Mutating a minibinder against a Paenibacillus DUF4367 protein

The target was a DUF4367 domain-containing protein from Paenibacillus. Its site comprised an exposed strand edge, the neighbouring sheet and the surrounding loops. All structures and binding outcomes here were computed, not measured.

Target sequence: MLQSFFLTITLLLSNIIGTSVQDSTAIKKLEQRTDFKIYVPTVFESATNYEIKVPDSIAAKANYILINYFDDNDAYLFGVRQLKNNSIVEKEIVNLDINKGTQHSKKITQKIELKPQGEQVFLNGQKGWYIPYVGKQPTGGVLKWIEGNTYMELDTSKLPKASLIKIAESMVAVE

Starting binder, 71 residues: NKLEKIFDELLEIAIEKVKEHQENPEDPELVIILKGKATEETKELFKKFVDTIFEKAGGISPSIKIKLDLN

Co-folded model of the target and the binder:
Amino acid sequence: MLQSFFLTITLLLSNIIGTSVQDSTAIKKLEQRTDFKIYVPTVFESATNYEIKVPDSIAAKANYILINYFDDNDAYLFGVRQLKNNSIVEKEIVNLDINKGTQHSKKITQKIELKPQGEQVFLNGQKGWYIPYVGKQPTGGVLKWIEGNTYMELDTSKLPKASLIKIAESMVAVE
Amino acid sequence: NKLEKIFDELLEIAIEKVKEHQENPEDPELVIILKGKATEETKELFKKFVDTIFEKAGGISPSIKIKLDLN
């Protein structure tokens, strides 16, 4: 009962205020912990709530930020991951072979840079790359581009490509 | 059937990996690759694989990738 009321209030405040530069106080504080500029969307589609995910350590720099957006059923709608262009990141690769019935994983490191993979799109006159997911309709996908020195990934499980482009074009810098 | 049983076991592993990653944002980017023969059955199983993960894990974030690798 009480948890439901807190969730409702949070959703209303997020929806009313939006993610304007002036109202993004928590995100603004995070920029002091990053060596890249942080951006936020001003177009949200049907999103009514969001969640910011960063490394828990207060003393450590945040190598990325992740902002996830949810609909009014608390289902994931889209997310934005931001990190310094050309930075080194770790990946865990989990290989699942359905014919051999095997599972194994490994961790690798990779330089983050914009690669011409998938469908080329244009975002306010800049190049971006869209890679659709295989699955249900709308299939969803990942939109990748660079804004200044920030590498941007915009992901969705259900929004069409045109919606991701609108969201990406609406991104503004946090002061 | 043997293929369906293997699929169910691998699907459970994937769901647990996705949930674990969602609870630990410091974790590296997660890439789940389902490998199989280039058959229509494998493609249909992959669609079920992705749909079930989205349903059971409550969505996917930009730090999680799910891919199909046909051989």

The binder's first strand paired with the target's backbone from Glu92 to Ile98, and its first helix covered target Leu96 and Ile98. Its second helix reached the target loop around Lys136, while binder Glu29 formed salt bridges with target Arg81 and Lys91. Each round mutated the best design so far, called the parent sequence.

In round 1, once I6K+E26W was introduced, the binder was predicted to bind as before. In the first helix, Lys6 gave up isoleucine's contact with target Ile98 but hydrogen-bonded to the backbone of target Asn99. In a binder loop, Trp26 lay along target Lys53, Val54 and Pro55, removing a negative charge near target Asp56. Gains and losses may have cancelled, and neither mutation was kept.

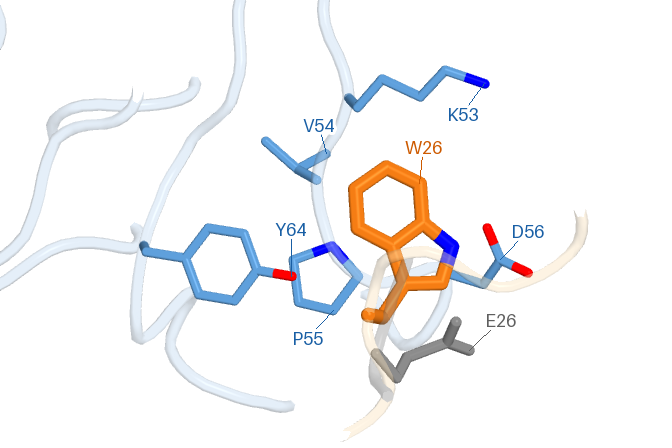
E26W, with the old side chain gray, the new one orange and target residues, including Lys53, Pro55 and Asp56, blue. These views use one predicted model apiece and draw its polar contacts as dashes; the discussion ignores those that don't recur across predictions.

In round 2, K17R+K37M yielded a binder modelled as equivalent to the parent sequence, which stood. Arg17 in the first helix preserved the salt bridge to target Glu92 but lost contact with target Val94. In the first strand, Met37 retained lysine's hydrogen bond to target Asn99, a backbone interaction that needs no particular side chain.

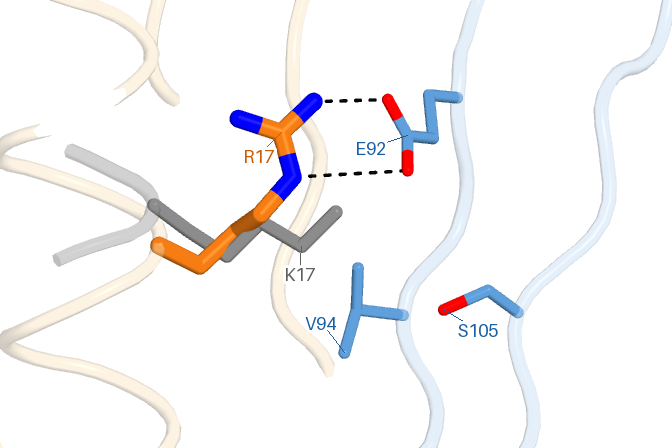
K17R beside target Glu92, Val94 and Ser105.

The round 3 variant, F49H+F54W, was predicted to bind about as strongly and was set aside. The two second-helix phenylalanines had touched target Leu96 and Ser157, respectively, and neither replacement held a lasting contact. This suggested that those contacts contributed little.

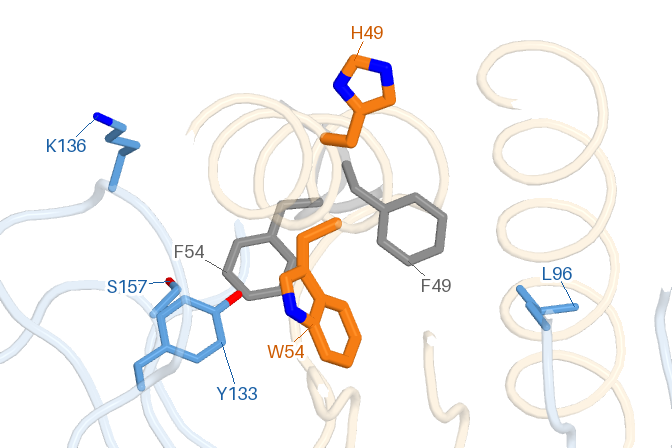
F54W and F49H with target Leu96, Tyr133, Lys136 and Ser157.

Round 4 tested F7G+I33F, and predicted affinity came back flat. Gly7 in the first helix lost most of the contact with target Ile98. Phe33 kept the strand pairing and the contact with target Ile93 while also reaching target Asn95, perhaps compensating. The parent sequence was unchanged.

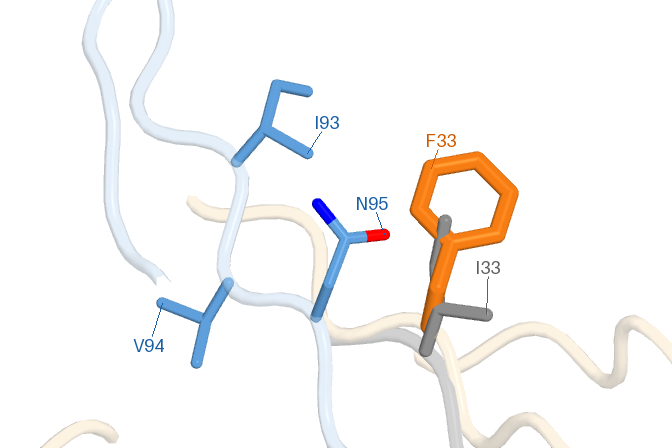
I33F against target Ile93, Val94 and Asn95.

For I64N+K65Y in round 5, expected binding was on par with the parent sequence, which was retained. In the second strand, Tyr65 lost lysine's salt bridge to target Glu153, along with its unfavorable proximity to target Arg81. Binder Asn64, replacing a barely engaged isoleucine, hydrogen-bonded to that glutamate and touched that arginine, in what looked like an even trade.

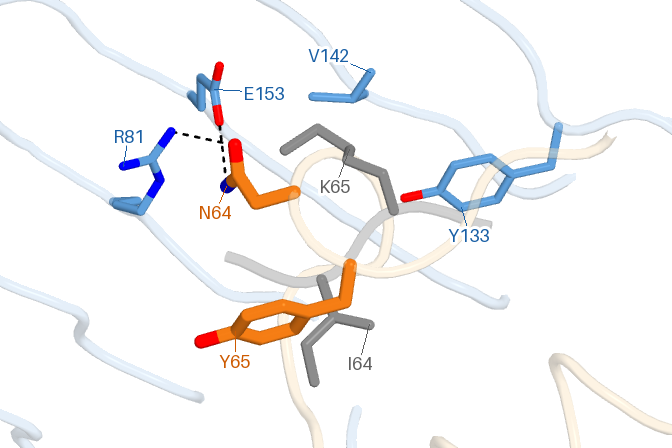
K65Y and I64N with target Arg81, Tyr133, Val142 and Glu153.

With S61L+S63N in place in round 6, predicted binding stayed about the same. Both loop serines had only grazed the target around Leu66, and their larger replacements did likewise. The added bulk found no firm partner and was not carried forward.

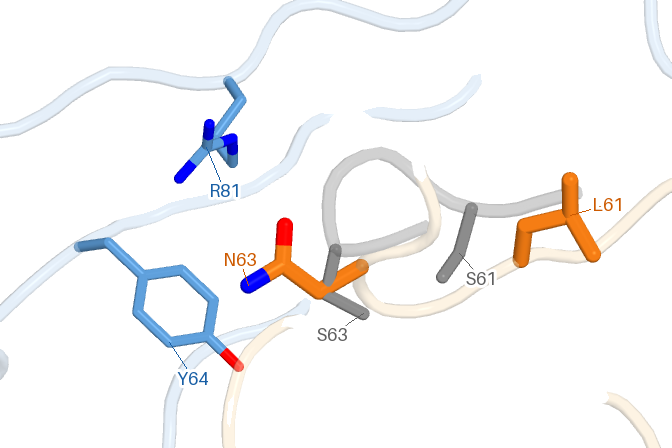
S61L and S63N near target Tyr64 and Arg81, with the old binder overlaid on the new pose.

In round 7, K48E+S63G yielded a tighter predicted binder and became the parent sequence. Lys48 in the second helix had made no lasting contact, whereas Glu48 brushed target Lys136. Loop residue 63 remained marginal, with glycine near target Arg81 and Glu153. The contacts explained little, although charge attraction to the target lysine or a freer loop backbone could have helped.

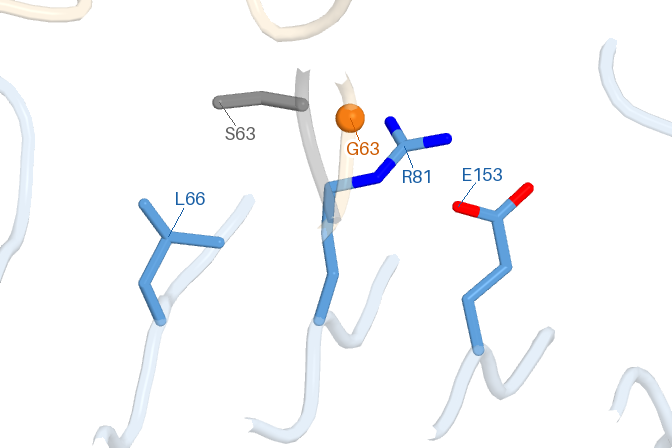
S63G near target Leu66, Arg81 and Glu153.

The round 8 variant, N24Y+G36W, was predicted to bind less strongly and was dropped. Binder loop position 24 made no stable contact either way. In the first strand, Trp36 rested on target Ile98, which glycine had only skimmed, while binder Leu3 lost that same partner. The large ring may have crowded an already covered residue.

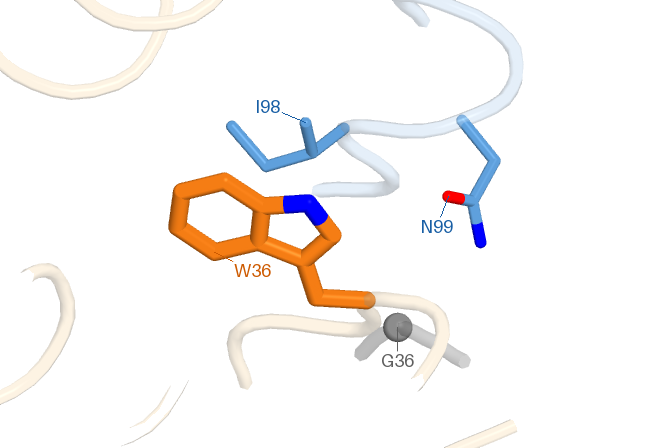
G36W beside target Ile98 and Asn99.

Round 9 tested I33Q+E44R, and predicted affinity went down. Binder Gln33 preserved the strand pairing and added a hydrogen bond to target Asn95, although binder Lys35 lost contact with that residue. In the second helix, Arg44 lost glutamate's faint contact with target Lys136, and binder Lys47 also disengaged from it. Charge repulsion was one plausible cause, and both mutations were discarded.

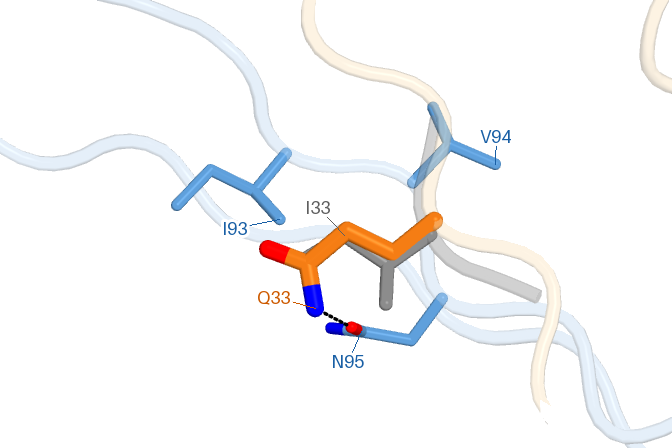
I33Q against target Ile93, Val94 and Asn95.

For L34F+V50F in round 10, expected binding was weaker than that of the parent sequence, which stood. Strand residue 34 switched from target Leu96 to Ile98, and second-helix residue 50 added target Tyr133 to its contact with Val134. Binder Leu45 and Asp51 lost contacts, suggesting that the two rings disturbed how that helix sat.

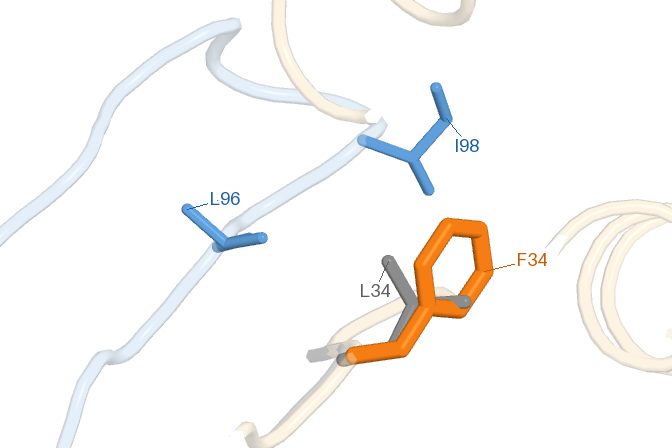
L34F with target Leu96 and Ile98.

Once E26D+K47N was introduced in round 11, the binder was modelled as binding more loosely, and the pair was dropped. In the current parent sequence, loop residue Glu26 hydrogen-bonded to target Ser4, and second-helix Lys47 lay against target Gly135 and Lys136. The shorter replacements lost most of this contact. Since position 26 had earlier tolerated tryptophan, glutamate itself did not appear essential there.

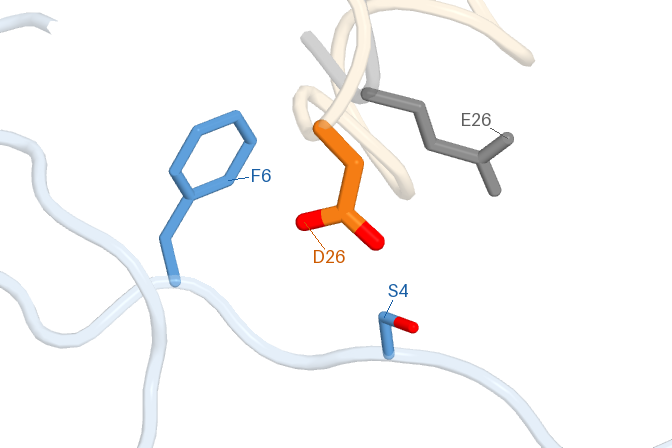
E26D near target Ser4 and Phe6.

In round 12, L30N+S61G yielded a looser predicted binder and was not kept. Leu30 in the first strand had rested against target Glu92, which asparagine scarcely reached, and binder Leu3 and Phe7 came away from target Ile98. A new backbone hydrogen bond from binder loop residue Gly61 to target Asp155 apparently did not make up the difference.

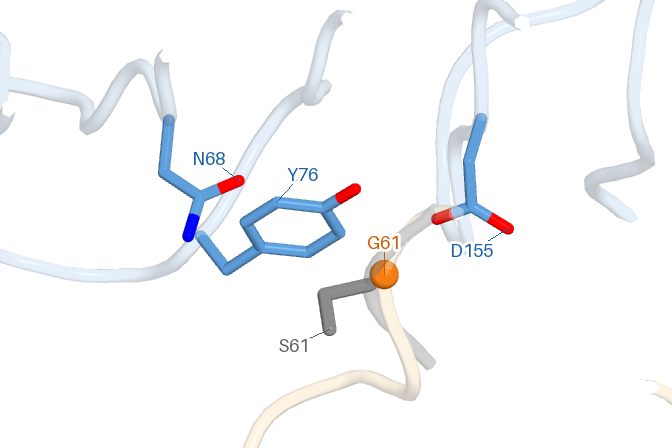
S61G near target Asn68, Tyr76 and Asp155.

The round 13 variant, I6T+E29H, was computed to bind less strongly and was discarded. Binder Thr6 lost isoleucine's contacts with target Ile98 and Gly101. In the loop before the first strand, His29 kept the backbone bond to target Glu92 but lost the salt bridges to target Arg81 and Lys91. Position 6 had tolerated lysine, so the missing negative charge seemed the likelier cause.

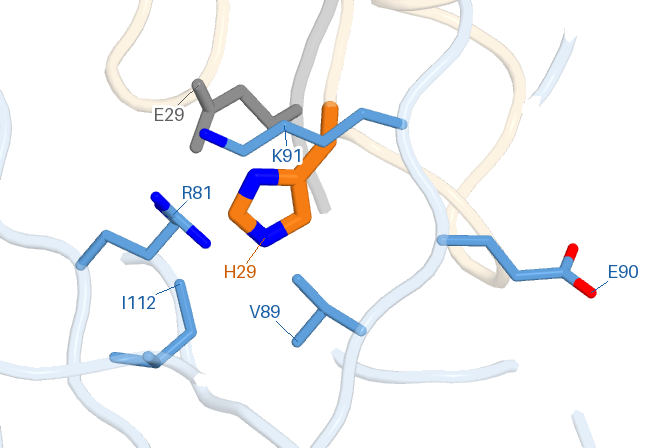
E29H with target Arg81, Val89 and Lys91.

Round 14 tested F7V+E48K, and predicted affinity fell, leaving the parent sequence in place. Binder Val7 still touched target Ile98, while the restored Lys48 lost glutamate's slight contact with target Lys136. Read alongside rounds 4 and 7, this pointed toward a preference for an acid at binder position 48, though that mutation was not tested alone.

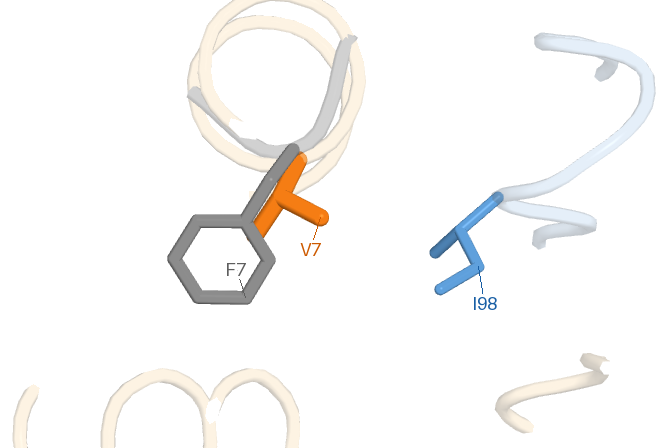
F7V beside target Ile98, with the old binder overlaid on the new pose.

For E29Y+L30N in round 15, expected binding was weaker, and neither mutation was retained. Binder Tyr29 spread across target Arg81, Val89, Lys91 and Ile112 and hydrogen-bonded to target Glu153, but gave up glutamate's salt bridges. Binder Asn30 again hardly reached target Glu92. Either loss could have outweighed the added packing.

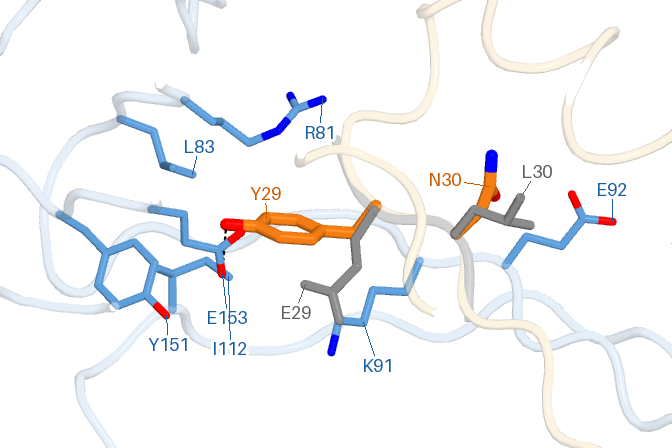
E29Y and L30N with target Arg81, Lys91, Glu92, Ile112 and Glu153.

With P28G+I60Q in place in round 16, the binder was predicted to bind more tightly and became the parent sequence. Both positions lay in binder loops. Gly28 shed proline's contacts with target Tyr64 and Val89 and its backbone bond to target Arg81. Gln60, replacing a loosely engaged isoleucine, hydrogen-bonded to target Asn68 and settled against target Phe70 and Tyr76. A long amide side chain plausibly suited that polar and aromatic patch, though glycine's flexibility may also have helped.

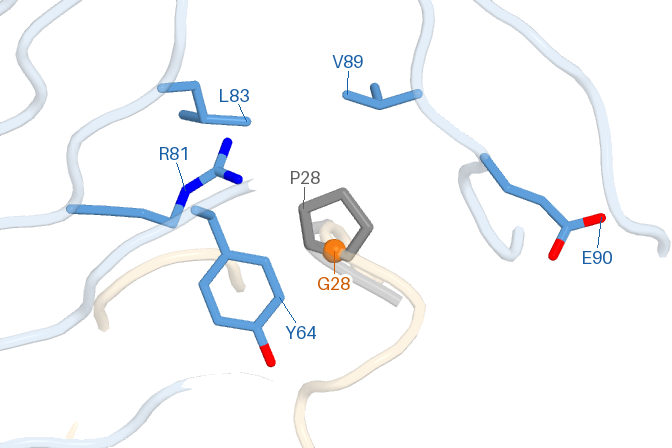
P28G near target Tyr64, Arg81, Val89 and Glu90.

In round 17, K35I+S61M yielded a tighter predicted binder and was adopted. Binder Ile35 kept lysine's backbone bonds to target Leu96 and Ile98 and its contacts with target Asn95 and Asp97. As a beta-branched residue, it may have steadied the strand. In the binder loop, Met61 reached the ring of target Tyr133, where serine had only skirted the surface. Either mutation could have supplied the gain.

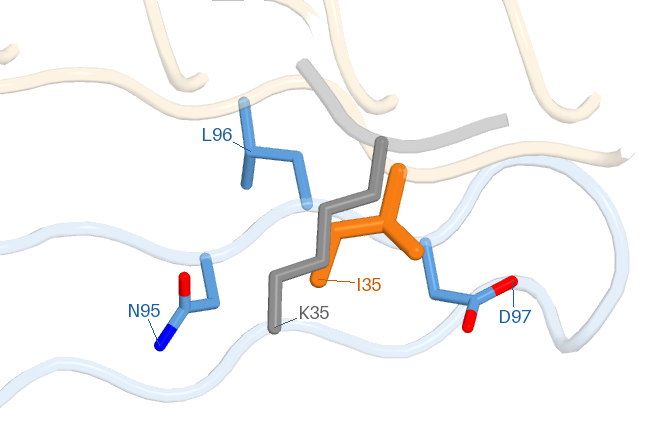
K35I against target Asn95, Leu96 and Asp97.

The best design carried P28G+K35I+K48E+I60Q+S61M+S63G. It was predicted to bind far better than the starting binder, with a confidently modelled interface.

Final sequence: NKLEKIFDELLEIAIEKVKEHQENPEDGELVIILIGKATEETKELFKEFVDTIFEKAGGQMPGIKIKLDLN

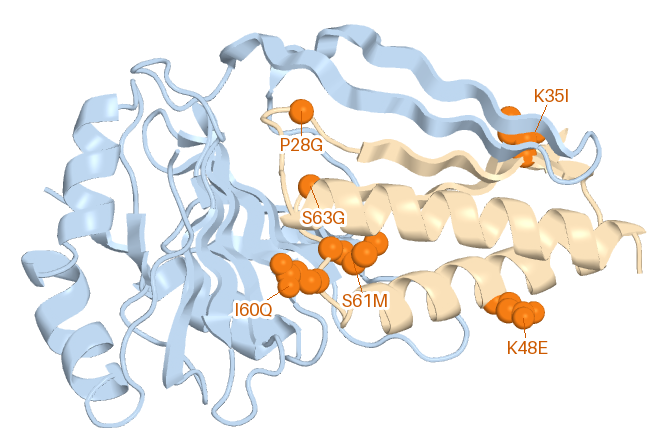
The final complex, with the target pale blue, the binder pale orange and side chains that differ from the start as orange spheres.

Overall, the predictions favored a binder strand whose residues 29, 31, 33 and 35 paired with the target backbone from Glu92 to Ile98. Nonpolar binder residues at 3, 6, 7 and 10 covered target Ile98 and its neighbours, with some tolerance for change, and lysine or arginine at 17 met target Glu92. Keeping binder Glu29 and Leu30 was also favored, although the Glu29 salt bridges were absent from the final model and so may not explain its value.

Around that core, the predictions favored acids at binder positions 44 and 48 near target Lys136, with binder Lys47 retained against the same loop. They also favored glycine at binder positions 28 and 63, isoleucine at 35, glutamine at 60 against target Tyr76 and methionine at 61 against target Tyr133. They disfavored variants with large rings at binder positions 34, 36 or 50, positive charge at 44 or 48, or asparagine at 30 or 47. Because every mutation came with a partner, each single-position preference remained an inference.